A binder to this site on the DUF6916 domain-containing protein from Roseovarius faces a mixed surface, in which nonpolar side chains on exposed strands lie among carboxylates, histidines and backbone polar groups. Covering the nonpolar parts displaces water from their polar neighbours, which then need other partners.

Target sequence: MKLTAALFEPHVGEDIIVHLDDGTPFPLKLENVNRATGPTAQGPDTDAADCTVFSLGLAGPPQPVIKALTYPMTLPGHDPIHLFISPHAQDDDATYYNIAVT

Starting binder, a 122-residue nanobody (VHH): QVQLQESGGGLVQAGGSLRLSCAASGNISSILFTGWYRQAPGKEREFVASIDRYGSTSYADSVKGRFTISRDNAKNTVYLQMNSLKPEDTAVYYCAVLVVLSSRLRLYPTYWGQGTQVTVSS

Computed backbone of the complex, before any changes:
Amino acid sequence: MKLTAALFEPHVGEDIIVHLDDGTPFPLKLENVNRATGPTAQGPDTDAADCTVFSLGLAGPPQPVIKALTYPMTLPGHDPIHLFISPHAQDDDATYYNIAVT
Amino acid sequence: QVQLQESGGGLVQAGGSLRLSCAASGNISSILFTGWYRQAPGKEREFVASIDRYGSTSYADSVKGRFTISRDNAKNTVYLQMNSLKPEDTAVYYCAVLVVLSSRLRLYPTYWGQGTQVTVSS
């Protein structure tokens, strides 16, 4: 399955379920999808539909902090995909994670 | 608190079918996600199938096309229909629900059933 930014963008604000290594479902809210900038992007059908280089910003509870690993995850209405997730910031309200898709 | 009761496991020959049930009780109005997981001896628990509160479903590749998850809201019960069973489907099957305790505080506890054994003989 080829992952595109467009697959995730309709789900900003929704929970993605990460399946931890003990099987536990762990929800992370998808906060943003950041498309890689490209100098060739003109017209709606060249950039928007096929962007395969992007990152996802996600937020979870302040604790526990999940380890940086590749996890199976379930996007609403889709079968699980495997992506590397890493924590990168934390405040009193949340731990923030990033997924880089290249 | 949510309590889960699985049923429907058993011994079946390869190619056969079983239907698992997961009946939920307690504070069930806040369930975000119901999933089936399985654990074979000596292996880690793995995702099988899920249904969210809007009825959207997801399946592991190993079961897609053979297993179907569904929900009966009147009975607060989620089903896993397992067709074309293979010996590698042998495992203890667990249902789990993810509950929204506090969206503001990001508290989403998971509740697990006790598990039901499925054994598929060759």

All structures and changes in binding described here come from computation, not measurement. Residues are numbered sequentially along each chain rather than by an antibody scheme.

In the starting model, the binder's Phe33, Leu98, Tyr108 and Thr110 together cover target Ile17, Pro25 and Pro27, while its Arg106 pairs with target Glu31. Binder Ser58, Tyr59 and Lys64 make polar contacts at target His78 and Asp79. Each trial is compared with the parent, the best design up to that point.

## Trial 1: Y59F and L98F

Within the binder, Y59F with L98F is predicted to decrease affinity. In the parent, Tyr59 (CDR2) hydrogen-bonds through its backbone to target Asp79, and Leu98 (CDR3) rests on target Pro25 and Pro27. The variant has no reliable pose, and neither edit can be singled out.

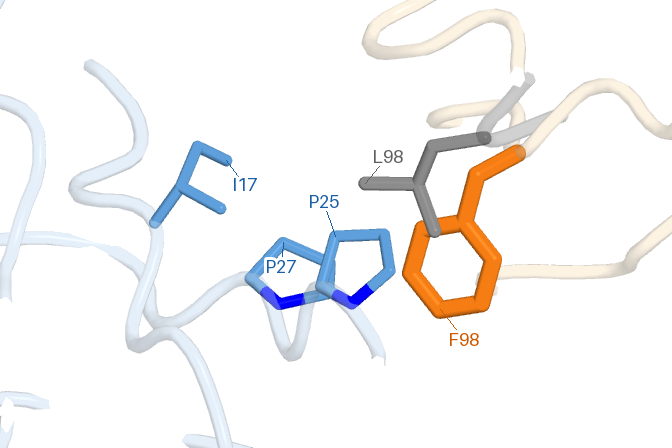
L98F beside target Ile17, Pro25 and Pro27, with the old side chain gray, the new one orange and target residues blue. These views use one predicted model apiece and draw its polar contacts as dashes; the text counts only contacts that most of the models share.

## Trial 2: S58D

Taken on its own, S58D is predicted to disfavor binding. Ser58 in CDR2 hydrogen-bonds to the backbone of target His78. A carboxylate there may be poorly suited to the nearby target Asp79, although the variant cannot be placed with confidence.

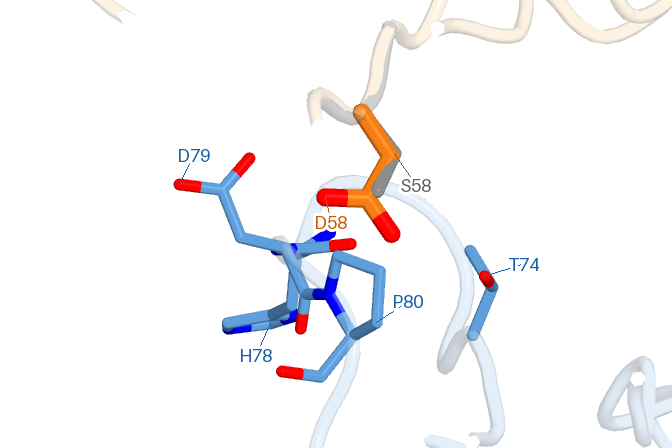
S58D, laid onto the parent's pose, near target Thr74, His78, Asp79 and Pro80.

## Trial 3: S58A

Introducing S58A into the binder lowers its predicted affinity. Alanine lacks the hydroxyl that bonds to the target His78 backbone, and the pose becomes uncertain. Since it adds neither charge nor bulk, the hydroxyl itself probably matters.

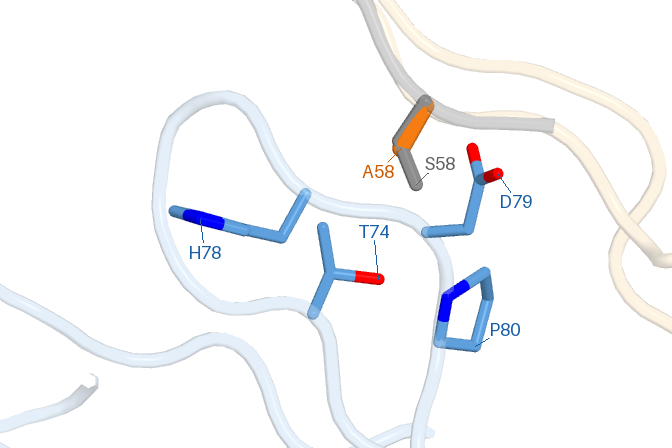
S58A, laid onto the parent's pose, with target Thr74, His78, Asp79 and Pro80.

## Trial 4: L98F and T110W

Modelling of L98F with T110W places the pair below the parent. Both original CDR3 residues lie against target Pro25. Two aromatic rings may crowd that spot, but no dependable pose is available to show it.

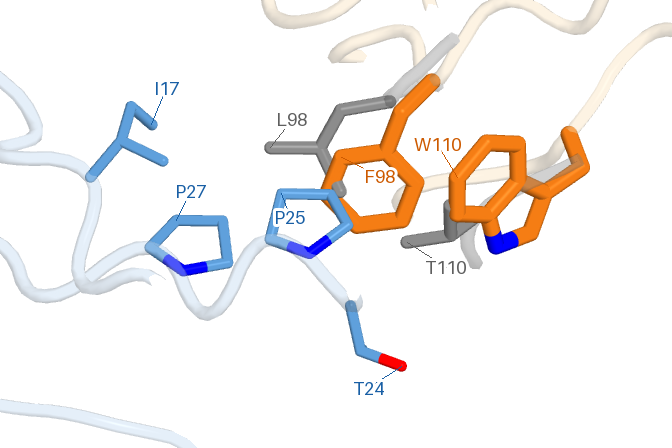
L98F and T110W beside target Ile17, Thr24, Pro25 and Pro27.

## Trial 5: D52E and S103R

The variant carrying D52E and S103R roughly keeps its predicted affinity. Binder residue 52 (CDR2) only grazes target Pro76 at either length. Arg103 (CDR3) forms a salt bridge to target Asp15, where serine had no steady partner, while binder Arg106 loses contact with target Ala94. The new ion pair brings no evident net gain, and the parent stays.

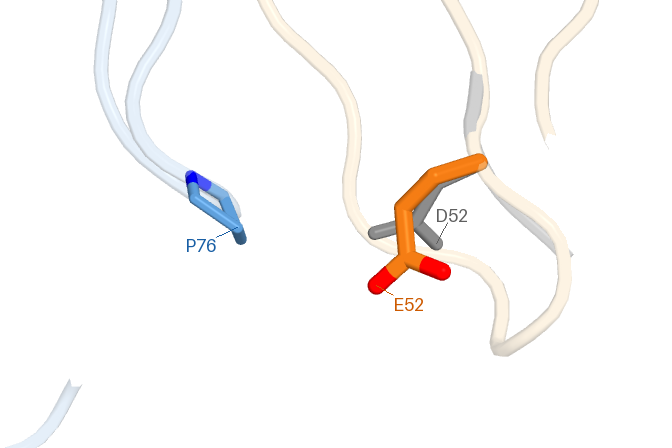
D52E near target Pro76.

## Trial 6: S50R and Y108A

The variant with S50R and Y108A shows poorer predicted binding. In the parent, Ser50 (CDR2) just reaches target Thr74, and Tyr108 (CDR3) lies on target Pro27. The new pose is unresolved, and either the added bulk or the lost ring could be responsible.

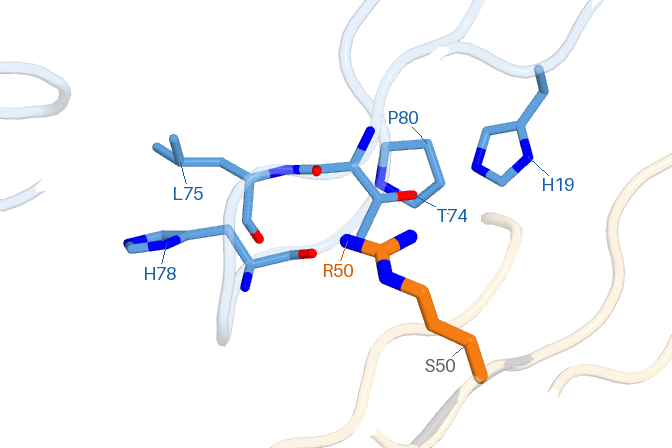
S50R, laid onto the parent's pose, near target His19, Thr74 and His78.

## Trial 7: R106Y

Within the binder, the R106Y change increases predicted affinity. Arg106 (CDR3) forms a salt bridge with target Glu31, bonds to the target Asp93 backbone and lies along target Gly60, Pro61 and Ala94. Tyrosine gives up both polar links but extends the packing to target Lys29 and Ala59. Binder Leu32 also gains contact with target Asp15. This patch seems to reward a broad ring more than a charge, and R106Y is carried forward.

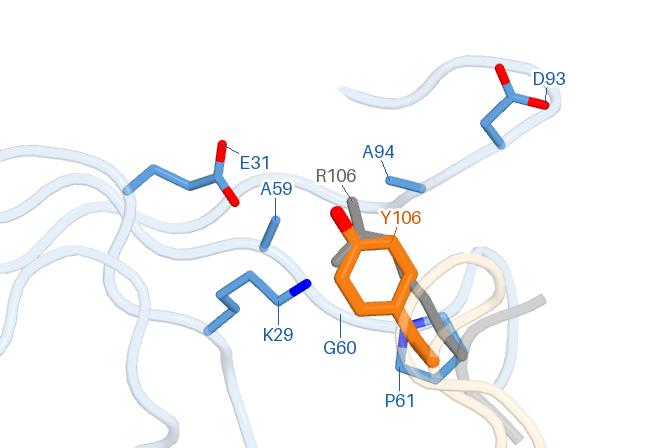
R106Y among target Lys29, Glu31, Ala59, Gly60, Pro61, Asp93 and Ala94.

## Trial 8: S58L and Y108D

Taken together, S58L and Y108D are predicted to disfavor binding strongly. Leucine removes the hydroxyl of binder Ser58. Aspartate replaces a tyrosine that covers target Pro27 and now hydrogen-bonds to target Asp15, so it could set like charges side by side. With no trustworthy pose, both explanations remain inferences.

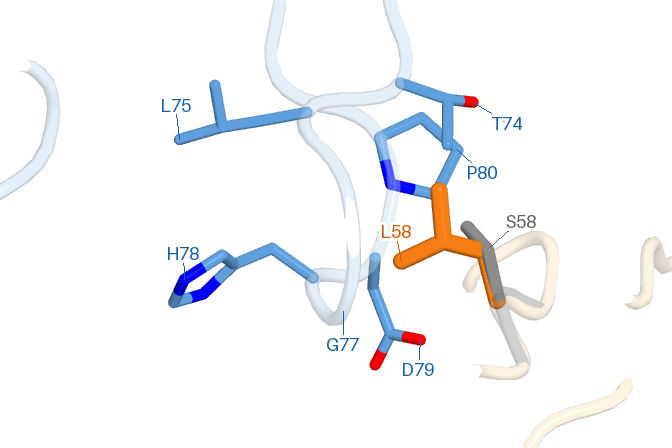
S58L, laid onto the parent's pose, near target Thr74, His78 and Asp79.

## Trial 9: F33P

Introducing F33P sharply lowers predicted affinity. Phe33 in CDR1 sits against target Ile17. Proline removes the aromatic surface and restricts the backbone, either of which might explain why the variant finds no clear pose.

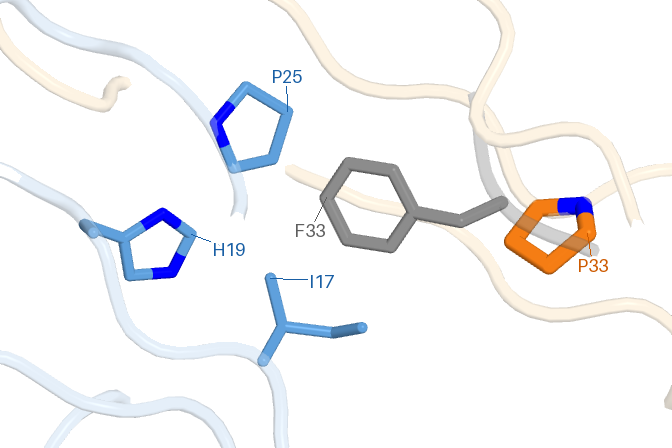
F33P, laid onto the parent's pose, near target Ile17, His19 and Pro25.

## Trial 10: F33W

Modelling of F33W against the target places it above the parent. Where phenylalanine contacts only target Ile17, the larger indole also spans target His19 and Pro25. Together with the proline result, this suggests that the position benefits from aromatic area. F33W is carried forward.

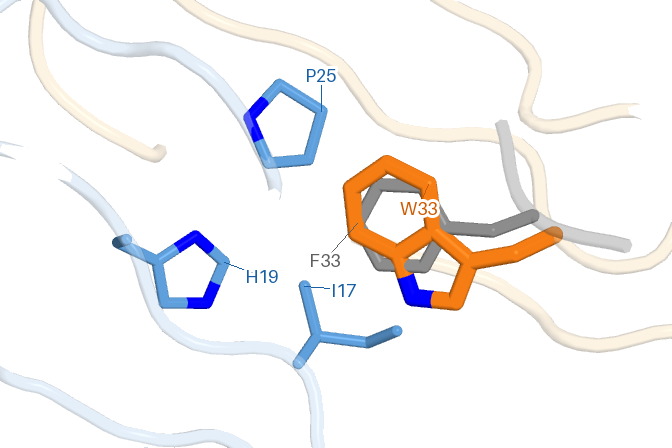
F33W beside target Ile17, His19 and Pro25.

## Trial 11: L105R

The L105R variant is predicted to lose affinity. Leu105 in CDR3 has no lasting target contact, and arginine merely brushes target Glu31 without forming a salt bridge. These contacts do not explain the loss.

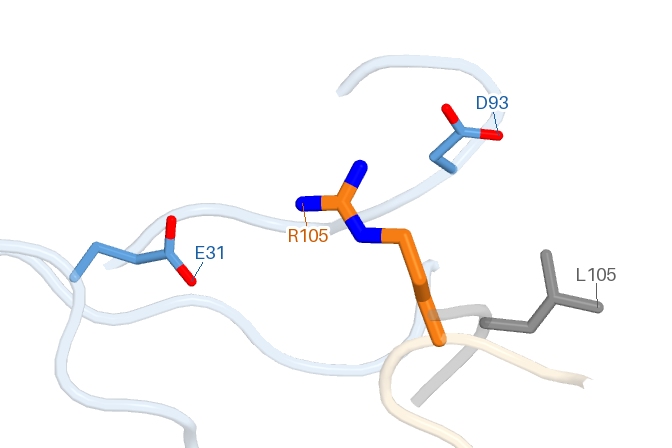
L105R near target Glu31 and Asp93.

## Trial 12: S58G

The S58G variant shows much poorer predicted binding. The hydrogen bond to the target His78 backbone disappears, and glycine makes no stable contact in its place. As with aspartate and alanine, the missing hydroxyl is a likely cause, perhaps compounded by a looser CDR2 backbone.

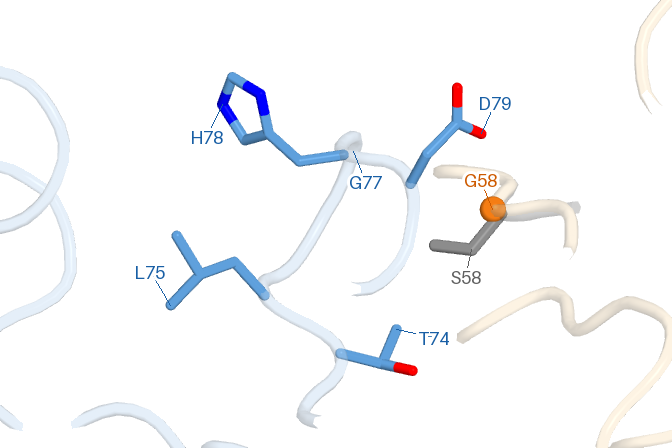
S58G near target Thr74, Leu75, Gly77, His78 and Asp79.

## Trial 13: Y106G

Within the binder, Y106G greatly decreases predicted affinity. It deletes the ring covering target Lys29, Ala59, Gly60, Pro61 and Ala94, and the pose is no longer well defined. The order tyrosine, arginine, glycine is consistent with a benefit from covering more of this patch.

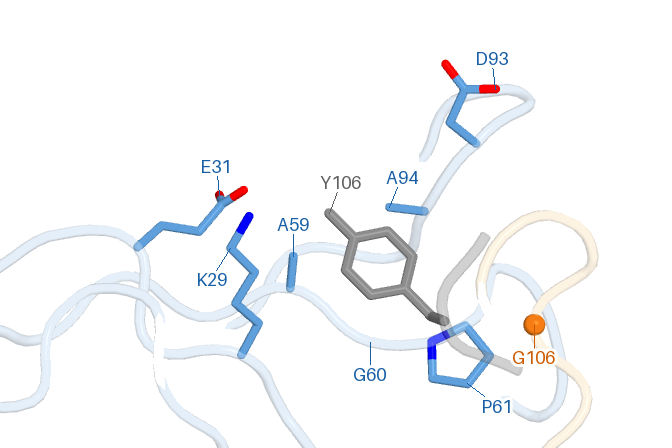
Y106G with target Lys29, Ala59, Gly60, Pro61 and Ala94.

## Trial 14: S56G and P109D

Taken together, S56G and P109D appear to favor binding in the model. The glancing contacts of binder residue 56 (CDR2) move from target Pro76 and Gly77 to target His19 and Thr74, while binder residue 109 (CDR3) has no steady contact before or after.

The new interactions arise elsewhere. Binder Asp52 and Ser58 both gain hydrogen bonds to target His19, and Asp52 also meets target Ile17, although binder Tyr106 loses target Pro61. Adding a glycine or removing a proline may give the loops freedom to settle differently. The two effects cannot be separated, and both edits are carried forward.

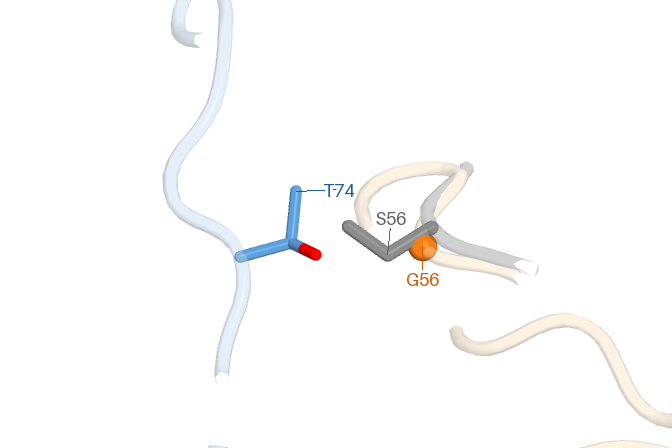
S56G near target Thr74, with the old binder laid onto the new pose.

## Trial 15: L105R

Introducing L105R into the new parent markedly lowers predicted affinity. Both side chains only skim target Asp93. Elsewhere, binder Trp33 loses target Ile17, and binder Tyr54 and Ser103 lose hydrogen bonds to target Glu14 and Asp15, respectively. Binder Asp52 and Tyr54 gain other contacts, apparently without compensating, so the cost of arginine is probably indirect.

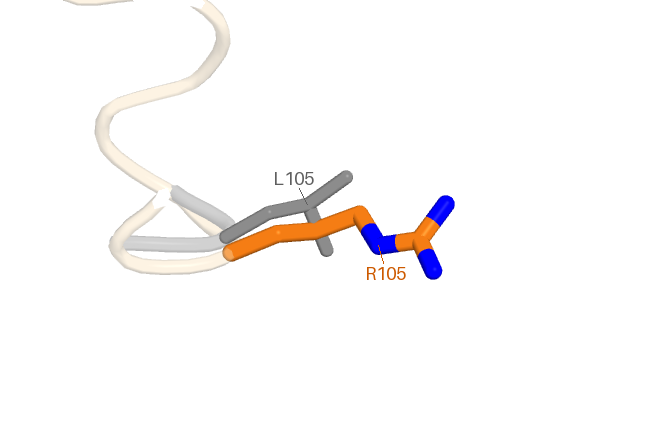
L105R, with no target residue close enough to be drawn.

## Trial 16: L32I and S50D

Modelling of L32I with S50D places the pair far below the parent. Leu32 (CDR1) lies against target Asp15 and Ile17, whereas isoleucine scarcely reaches the former. Binder residue 50 trades a faint contact with target His19 for a hydrogen bond to target Thr74. The pose shifts, and binder Asp52 loses target Ile17 and His19 as framework Tyr37 takes up the histidine. The new bonds seem to be worth less than the arrangement they displace.

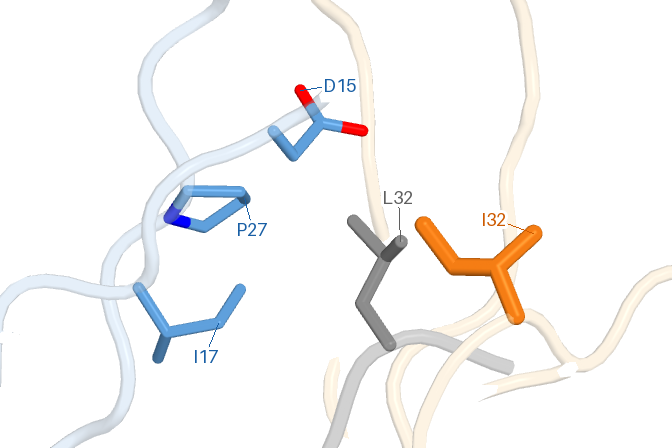
L32I near target Asp15, Ile17 and Pro27.

## Trial 17: L32Y

The L32Y variant approximately keeps its predicted affinity. Tyrosine exchanges leucine's packing on target Asp15 and Ile17 for a hydrogen bond to that aspartate. The pose shifts again, with target His19 passing from binder Asp52 to binder Trp33 and Tyr37. Gains and losses appear to balance, which suggests that losing the Asp52 contacts does not alone explain trial 16. The parent is retained.

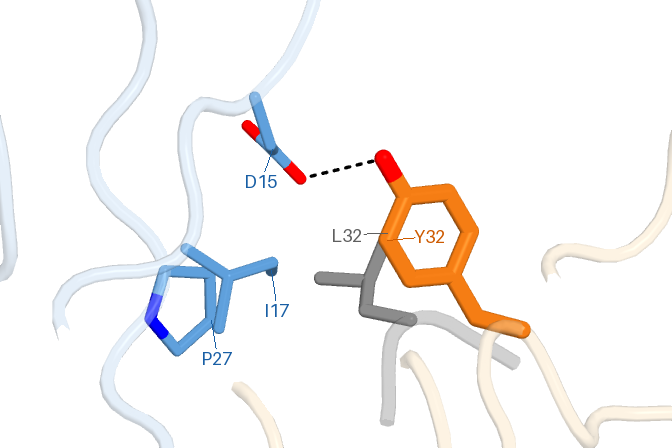
L32Y near target Asp15, Ile17 and Pro27.

## Trial 18: L98A

The L98A variant shows better predicted binding. Alanine gives up leucine's contacts with target Pro25 and Pro27, and CDR1 takes over. Binder Leu32 moves from target Asp15 to Pro27, and binder Trp33 leaves target Ile17 to lie on target Thr24 and hydrogen-bond to the Pro25 backbone. Binder Tyr54 loses its bond to target Glu14. The smaller side chain plausibly makes room for its neighbours, and L98A is carried forward.

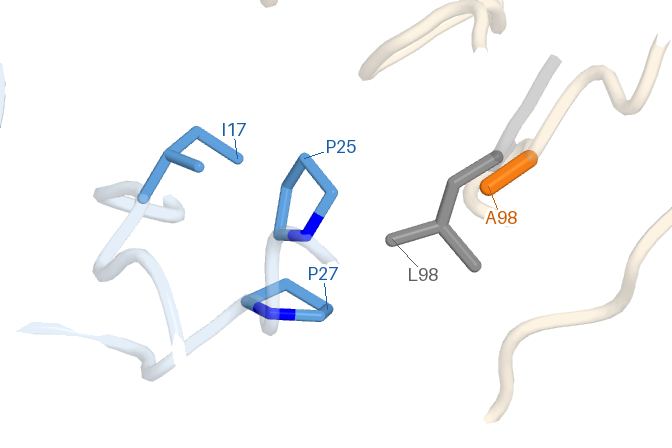
L98A beside target Ile17, Pro25 and Pro27.

## Trial 19: Y54H

Within the binder, the Y54H change causes a large decrease in predicted affinity. Tyr54 in CDR2 bonds to the backbone of target Asp15 and nestles among target Ile17, Thr74, Leu75 and Pro76. Histidine sustains none of these contacts, probably because it is shorter and more polar. Binder Ser58 also loses its packing against target His19.

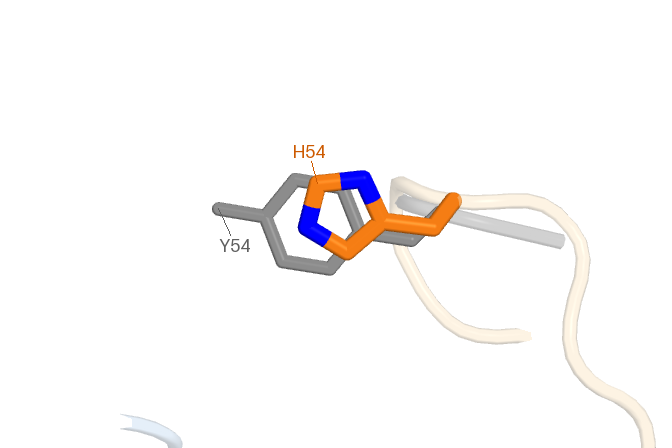
Y54H, with the old binder laid onto the new pose and no target residue close enough to be drawn.

## The resulting design

The best design carries F33W, S56G, L98A, R106Y and P109D. It is predicted to bind far better than the starting nanobody, and its interface is modelled with confidence.

Final sequence: QVQLQESGGGLVQAGGSLRLSCAASGNISSILWTGWYRQAPGKEREFVASIDRYGGTSYADSVKGRFTISRDNAKNTVYLQMNSLKPEDTAVYYCAVAVVLSSRLYLYDTYWGQGTQVTVSS

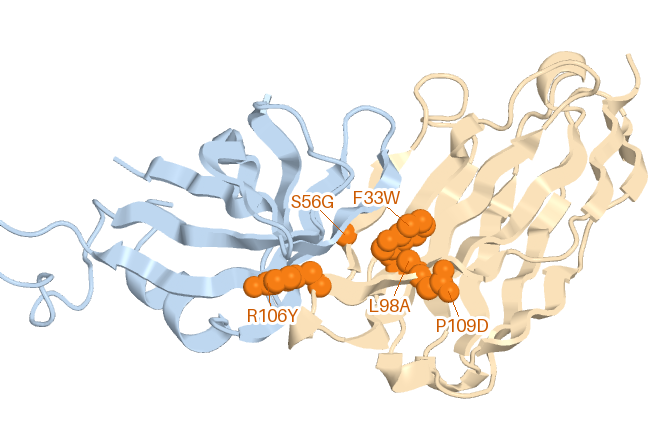
The whole final complex, with the target pale blue, the binder pale orange and side chains that differ from the start as orange spheres.

## What the target wants from a binder

The predictions favor large aromatic side chains at four binder positions. Trp33 covers target Thr24 and Pro25, and Tyr54 bridges target Ile17 and the stretch from Thr74 to Pro76. Tyr106 spreads over the patch around target Gly60 and hydrogen-bonds to target Glu31. Tyr108, never edited alone, joins target Asp15, Pro27 and Pro61.

Short polar side chains supply further hydrogen bonds. In the final model, binder Asp52 and Ser58 hold target His19, binder Ser50 bonds to the target Gly23 backbone, and binder Ser103 bonds to target Asp15. A small residue is favored at binder position 98, as is the combination of Gly56 and Asp109.

The predictions argue against replacing the binder's Ser58, putting proline at 33, shrinking the tyrosines at 54 or 106, placing arginine at 105, or combining Ile32 with Asp50. Nor do they consistently reward pairing the target's carboxylates with arginine. They favor broad aromatic cover, with room for the rings to settle and small hydrogen-bonding groups between them.